The target is a SAM-dependent methyltransferase from Bacteroidota.

Target sequence: MRTRTPKDRWDLNICKHDRVLEIGSGHNPLYRSNVIVDKYIDNNTHRCGDIKIFPHQHFVHADGEHLPFKNKEFDYVICNQVLEHVDNPQLFIQEICRVGKRGYIETPSLIGEFLFPKESHQWVILDINDKLVLYKKELMPGNYKNNYGELFLNYLPYQSLPYKLLKLTEGDLMINRYEWKDEINIIVNPQDDYYLPFFTQKWDRNMVEKLFPPRHVYHELKAICDAISHIIKIKLLESLHKNRKLQTLEEHLQPHNTLSQRNSRSTHENNKMQ

Starting binder sequence: MTYEEQKAHFSGYSRKALIINAHFASRFYGKPPPDTDKMTNDEIIDAILEHLYPEAAERARRERN

Predicted complex (target, then binder):
Amino acid sequence: MRTRTPKDRWDLNICKHDRVLEIGSGHNPLYRSNVIVDKYIDNNTHRCGDIKIFPHQHFVHADGEHLPFKNKEFDYVICNQVLEHVDNPQLFIQEICRVGKRGYIETPSLIGEFLFPKESHQWVILDINDKLVLYKKELMPGNYKNNYGELFLNYLPYQSLPYKLLKLTEGDLMINRYEWKDEINIIVNPQDDYYLPFFTQKWDRNMVEKLFPPRHVYHELKAICDAISHIIKIKLLESLHKNRKLQTLEEHLQPHNTLSQRNSRSTHENNKMQ
Amino acid sequence: MTYEEQKAHFSGYSRKALIINAHFASRFYGKPPPDTDKMTNDEIIDAILEHLYPEAAERARRERN
Repeated sequence: MRTRTPKDRWDLNICKHDRVLEIGSGHNPLYRSNVIVDKYIDNNTHRCGDIKIFPHQHFVHADGEHLPFKNKEFDYVICNQVLEHVDNPQLFIQEICRVGKRGYIETPSLIGEFLFPKESHQWVILDINDKLVLYKKELMPGNYKNNYGELFLNYLPYQSLPYKLLKLTEGDLMINRYEWKDEINIIVNPQDDYYLPFFTQKWDRNMVEKLFPPRHVYHELKAICDAISHIIKIKLLESLHKNRKLQTLEEHLQPHNTLSQRNSRSTHENNKMQ
Repeated sequence: MTYEEQKAHFSGYSRKALIINAHFASRFYGKPPPDTDKMTNDEIIDAILEHLYPEAAERARRERN
């Protein structure tokens, strides 16, 4: 069942001793993750850069639809920007729920895919009544050819505090942020009168209020205060952790037992902390 | 899914991917690292699947010998 809408990937409900799996982290793994899974080890067609891994993390090559783990092996599973790429989203979600007790899913929303589309994305996705509702993108109306990502992804989050606060106060309509426990309610290509209009028709007020429910002013003020606190916390953590070193996949796979040459060569290539 | 079905699935992986996953299983489950240079792809797959299907993996090792 859905539990929360996290502000970002640094606002996840992970306990101190949780075993954490991260699927499809690419060049941007979360430091808290214990195990990293990626399907593609020799090319970057499906991600922005080379695979990067922290020294304490374990790497596994696997298809997310066929994970080589026991039932409930992990306390928490992180899946950022992966679900929209998969061929069988129902099977993918079944595997995530099989291997993990709790987790987090992040995807472009319908609006996000419209504003910054990618050819590799097969699905348009909305979070409606705590359900992840997916339609095959090629079958939906709409023009997914113009890309405004330079504005909405690369500029405004760093140049506009009001825009950043909007995203951090559960007003980010361009990204679905879905934290879950036990089960994930997923619906793929529903053919009913309830879900399809959200993807095919102009939104009326009733539809808008289902996607962004009204909140009392007290809750809005609290959300702003919590978002500001979160920004300050992240800046402090970035300063404290700037010396955390990412490895390439090749560097990570070198033997770690008694190799003094690894210690003497020390690969101190610092990547931007995530 | 049976052991043989999972093994068929992993048979589609490259040897590089199989070696990565065997070393993962060793480090994650606290086992001695496998000497993959001396193993066939089939033996590497059995090492990967040992933690999921211990009895089937043991049977496969005995049948190879």

All structures and binding outcomes here were predicted by a model, and none was measured in an experiment.

The first design tried N21E/F24N, in the binder's second helix; modelled binding dropped sharply. N21 had hydrogen-bonded to the backbone of the target's H61, while F24 lay against target residues V35, H58, V60 and F69. The variant could not be placed reliably. Losing an aromatic ring on a largely nonpolar patch, or putting a charge beside the backbone, could each have been responsible.

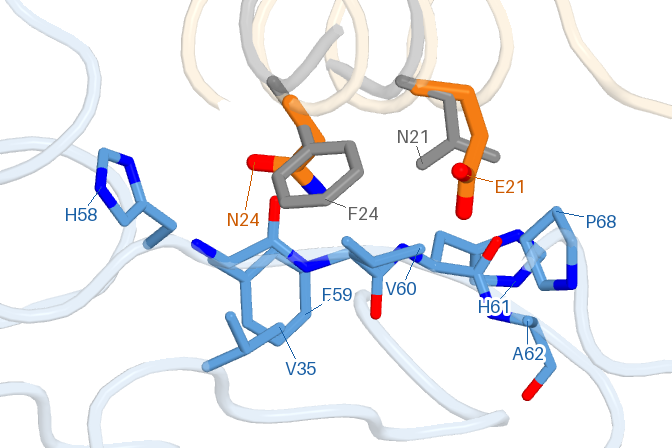
N21E/F24N laid onto the earlier pose near target H58, V60 and H61, with old side chains gray, new ones orange and target residues blue. In every panel, a dashed line is a polar contact in that particular model; a bond that most other predictions lack is treated as absent in the text.

H9M/A17E/N21A seemed to diminish predicted affinity greatly. H9, in the first helix, had rested on the target's H66, and both A17 and N21 on its H61. Again no trustworthy pose emerged. Alanine cannot make the side-chain hydrogen bond of N21, and glutamate may have crowded position 17, but these effects were not separated.

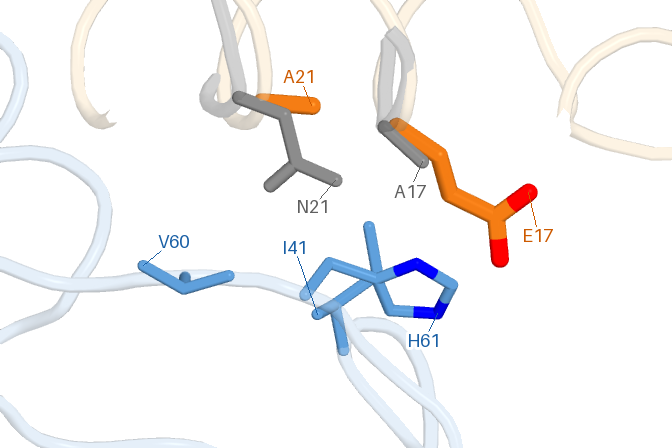
A17E and N21A laid onto the earlier pose near target I41, V60 and H61.

A17G appeared to improve predicted binding. The alanine had packed against the target's H61, whereas glycine only grazed H61 and I41. Glycine usually destabilizes a helix, and the contacts do not explain the gain, though removing the methyl group may have let the helix settle more comfortably. This design became the current lead.

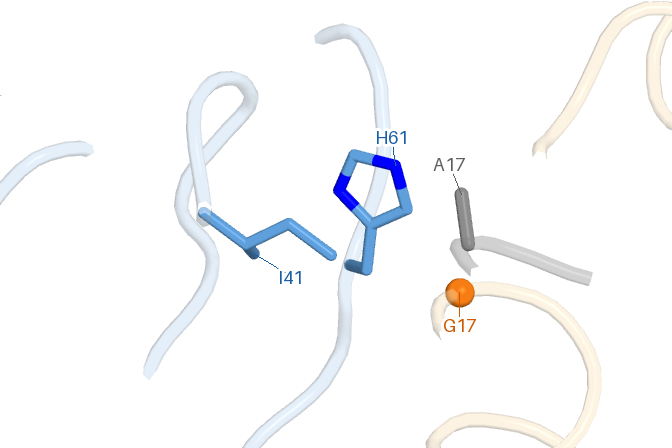
A17G beside target I41 and H61.

With Q6R/H9M/F28A, binding fell steeply, per the model. F28, in the second helix, had covered target R19, V35, H58, E73 and F74, and alanine held none of them. In the first helix, M9 still touched the target's H66, while R6 hydrogen-bonded to the backbone of L67 but approached the positive R98. Both the vacated patch and charge repulsion were plausible costs.

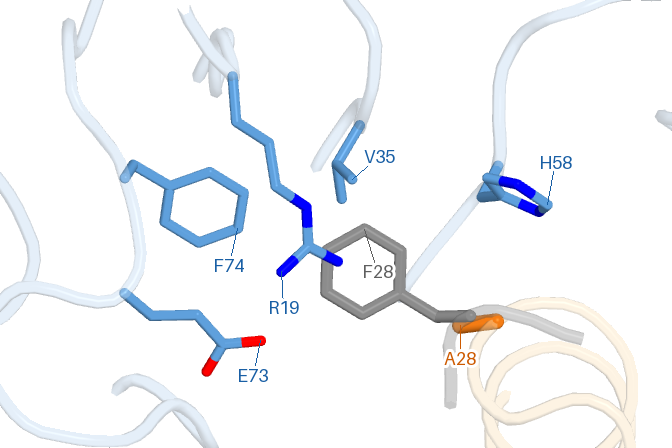
F28A among target R19, V35, H58, E73 and F74.

K7R/F28W seemed to enhance predicted affinity, and both edits entered the current lead. Position 7, in the first helix, made no lasting contact with either side chain. W28 kept most of the phenylalanine's partners, added the target's N34 and hydrogen-bonded to its E73; in this model it also reached target S264 and R265. The larger ring with its NH donor was the likelier source of the gain, although it was not tested alone.

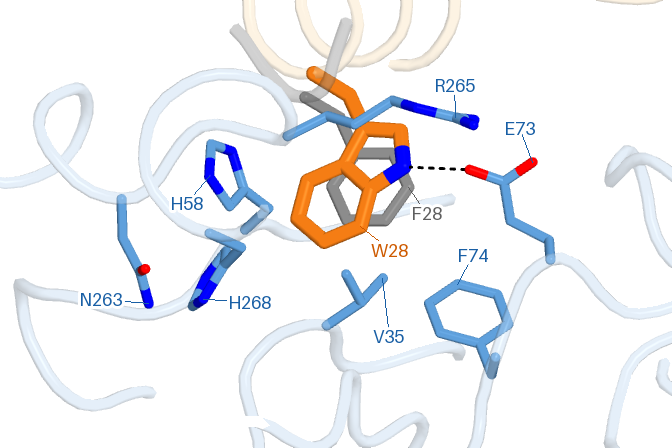
F28W with target V35, H58, E73, F74 and R265.

F24V/L52A appeared to impair modelled binding. V24 retained the target's H58 and V60 but no longer reached V35 or F69. In the binder's third helix, L52 had leaned on target P68 and F69, whereas alanine touched F69 and K70. Both edits removed nonpolar bulk, which probably loosened the fit.

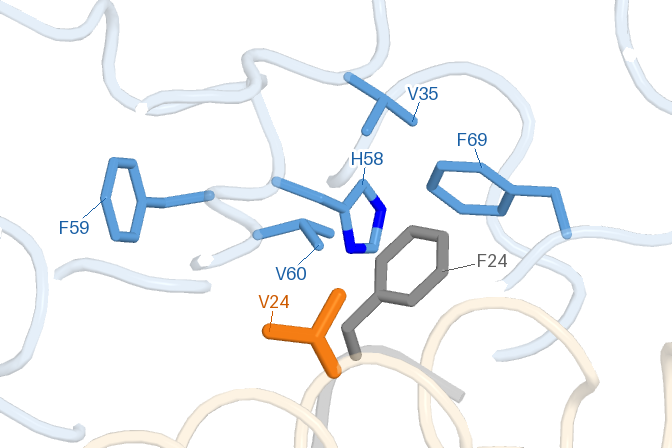
F24V facing target V35, H58, V60 and F69.

The next design tried L52E; computed binding dropped. Glutamate stayed against the target's F69 and formed a salt bridge with R98, but gave up P68. Elsewhere, the binder's K16 lost its salt bridge to target E250. An exposed ion pair, which competes with water, apparently did not repay what was lost.

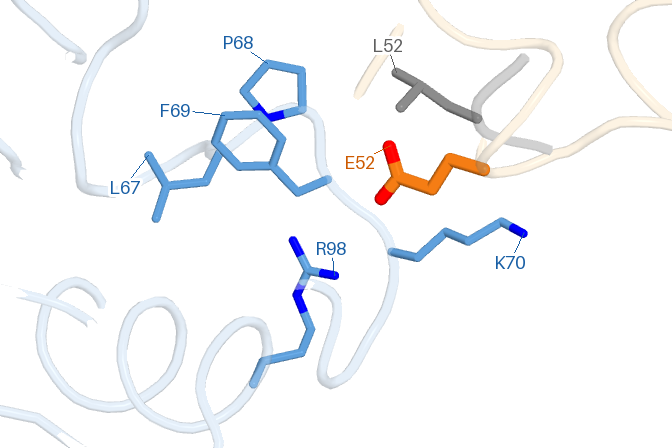
L52E near target P68, F69 and R98.

E50A/L52Y/Y53K seemed to raise predicted affinity, and all three edits were carried into the current lead. Y52 lay on the target's P68 and F69, as leucine had, and aromatic rings generally stack well on proline. Position 50 and loop position 53 had no steady contact before or after. The binder's Q6 gained a hydrogen bond to the backbone of P68, and its I20 reached target V60, while its F10 left P68. No single edit could be credited.

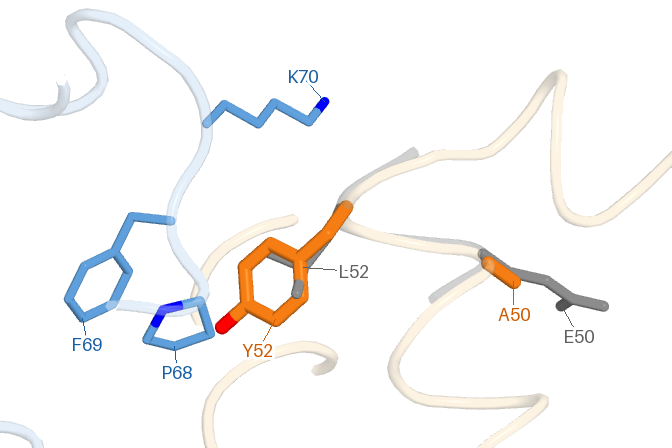
L52Y and E50A, with target P68, F69 and K70.

W28L appeared to impair predicted binding severely. Tryptophan had spanned target R19, N34, V35, H58 and F74 and hydrogen-bonded to E73; leucine touched only E73 and M273. This single edit suggested that hydrophobicity was not enough here, and that the patch needed a broad, flat ring.

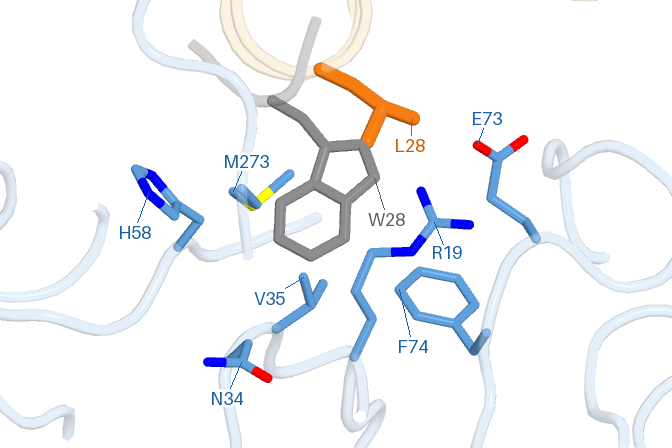
W28L among target R19, N34, V35, H58, E73 and F74.

When N21H was tried, modelled binding fell a long way. Histidine kept the hydrogen bond to the target's H61 backbone and added packing on V60 and P68, while the binder's I20 lost V60. The ring may have been too bulky for the space, displacing its neighbor. More contact at one residue did not mean a better interface.

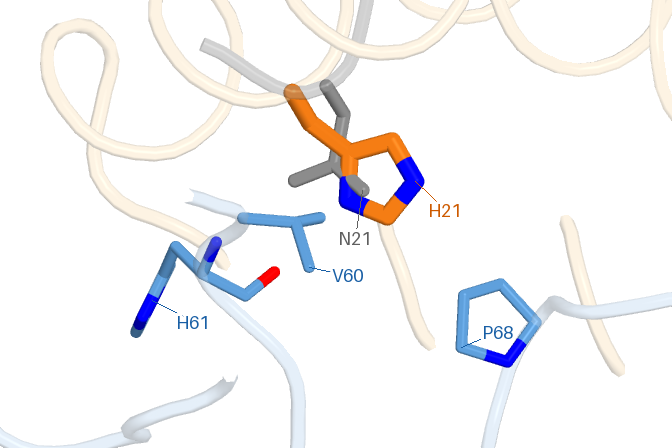
N21H beside target V60, H61 and P68.

K16R/Y29W/H51Y seemed to weaken predicted affinity greatly. In the second helix, R16 preserved the lysine's contacts with target I41 and E250 and added a salt bridge to D42. W29 stayed on the target's K70 but lost the packing and hydrogen bond that tyrosine had made with E73. In the third helix, Y51 gave up a faint contact with K70. Losing the tyrosine hydroxyl at 29 was a reasonable suspect, but was not isolated.

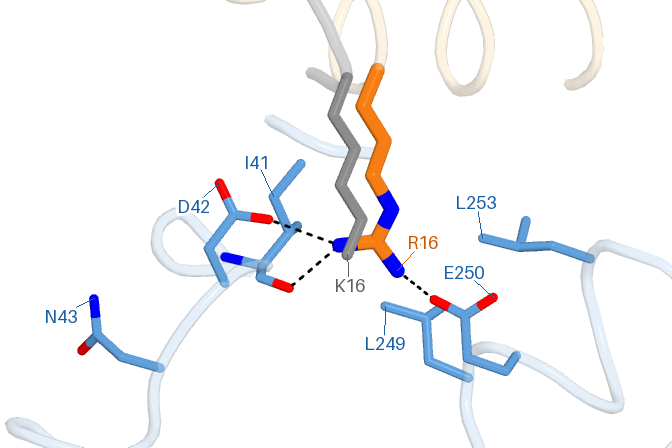
K16R near target I41, D42 and E250.

Q6R, on its own, appeared to impair modelled binding heavily. Arginine kept the glutamine's hydrogen bond to the target's P68 backbone and added one to F69, yet it again sat close to the target's R98. Repulsion between like charges would fit both designs that carried this edit.

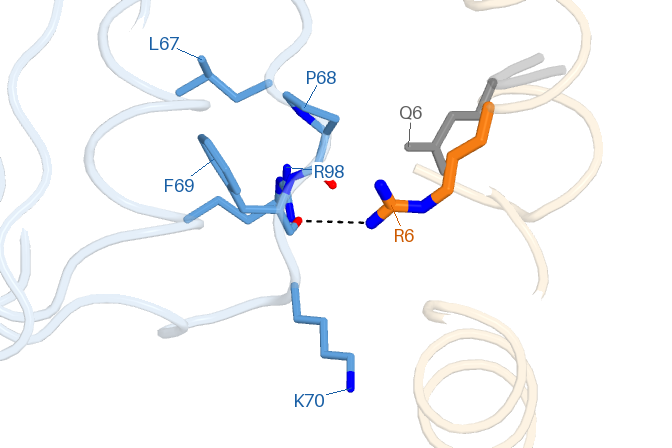
Q6R near target P68, F69 and R98.

Another design tried F24E; binding declined, per the model. Glutamate left target V35, H58, V60 and F69, instead touching F59 and hydrogen-bonding to its backbone. That polar contact probably could not make up for uncovering the patch where the ring had sat.

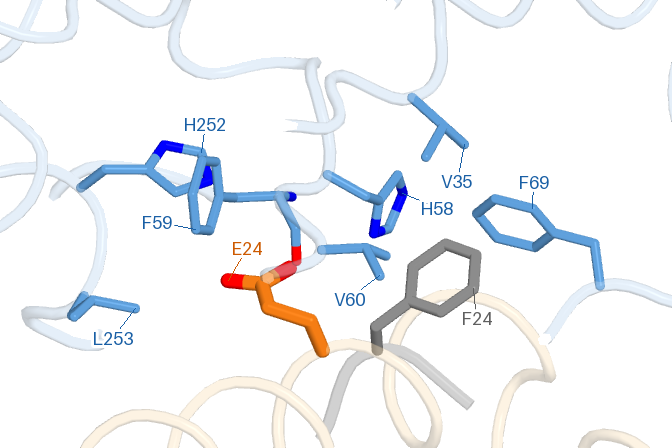
F24E with target V35, H58, F59, V60 and F69.

I20V/F24I/R27S, all in the second helix, seemed to diminish predicted affinity drastically. I20 had packed on target I41, F59, V60 and L253, F24 had filled the adjoining patch, and R27 had only brushed the target's H58. The model found no dependable pose, so the new contacts were unknown. Shrinking two neighboring hydrophobic residues together may have removed too much support.

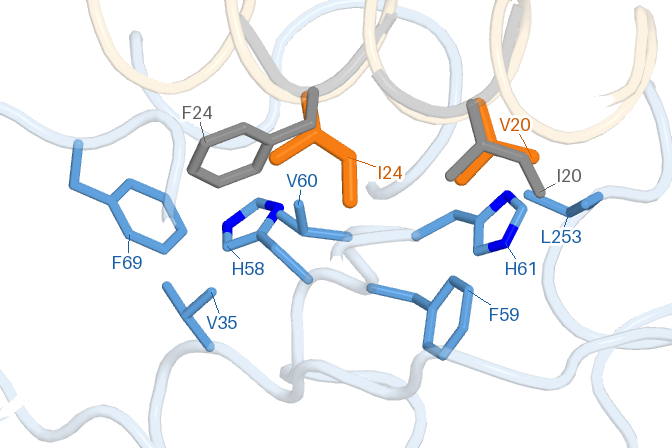
I20V and F24I, with target V35, H58, F59, V60, F69 and L253.

I20V/F24W appeared to impair predicted binding by a wide margin. V20 kept target I41, F59 and L253 but lost V60, and W24 kept H58, V60 and F69 but lost V35. The binder's Q6 also lost its hydrogen bond to the target backbone. The shorter valine, the larger ring or both may have spoiled the fit.

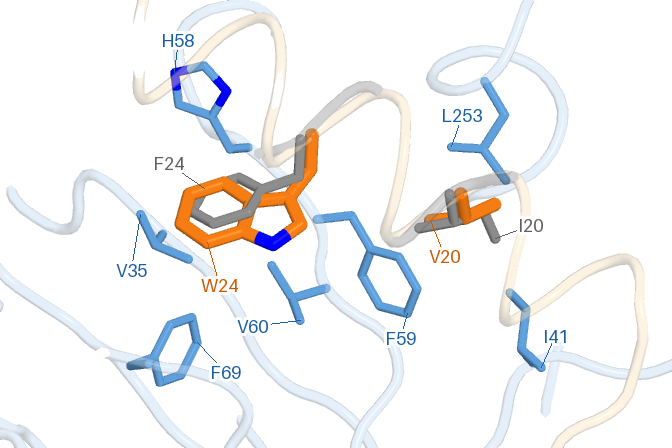
I20V and F24W near target V35, I41, F59, V60, F69 and L253.

The best design overall carried K7R/A17G/F28W/E50A/L52Y/Y53K. It was predicted to bind far better than the starting binder, with a confidently modelled interface.

Final binder sequence: MTYEEQRAHFSGYSRKGLIINAHFASRWYGKPPPDTDKMTNDEIIDAILAHYKPEAAERARRERN

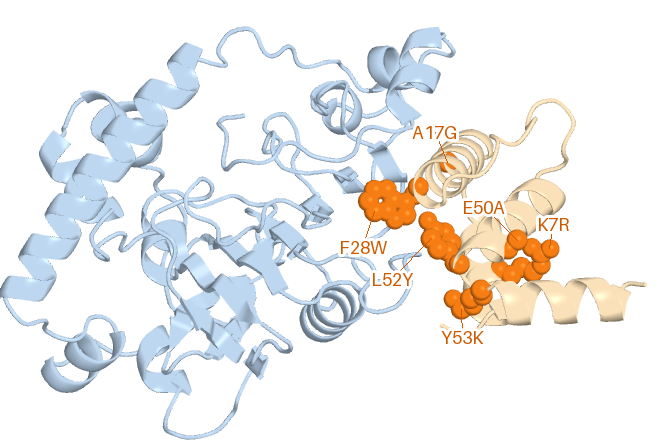
The final complex, with the target pale blue, the binder pale orange and side chains that differ from the start as orange spheres.

For this target, the predictions favored a second helix that laid well-fitted nonpolar side chains across the strands bearing V35 and H58 to H61. On the binder, that meant isoleucine at 20, phenylalanine at 24 and a large aromatic at 28, where tryptophan could also hydrogen-bond to the target's E73. Near the target's H61, they favored compact residues: glycine at 17, and asparagine at 21 to bond with the backbone.

Around that core, the best model had K16 paired with the target's E250, Y29 bonded to its E73, a neutral Q6 bonded to its P68 backbone, and tyrosine at 52 covering its P68 and F69. The predictions disfavored arginine at 6 beside the target's R98, histidine at 21, smaller side chains at 24 or 28, and glutamate at 24 or 52, even where the replacement made a new hydrogen bond or salt bridge.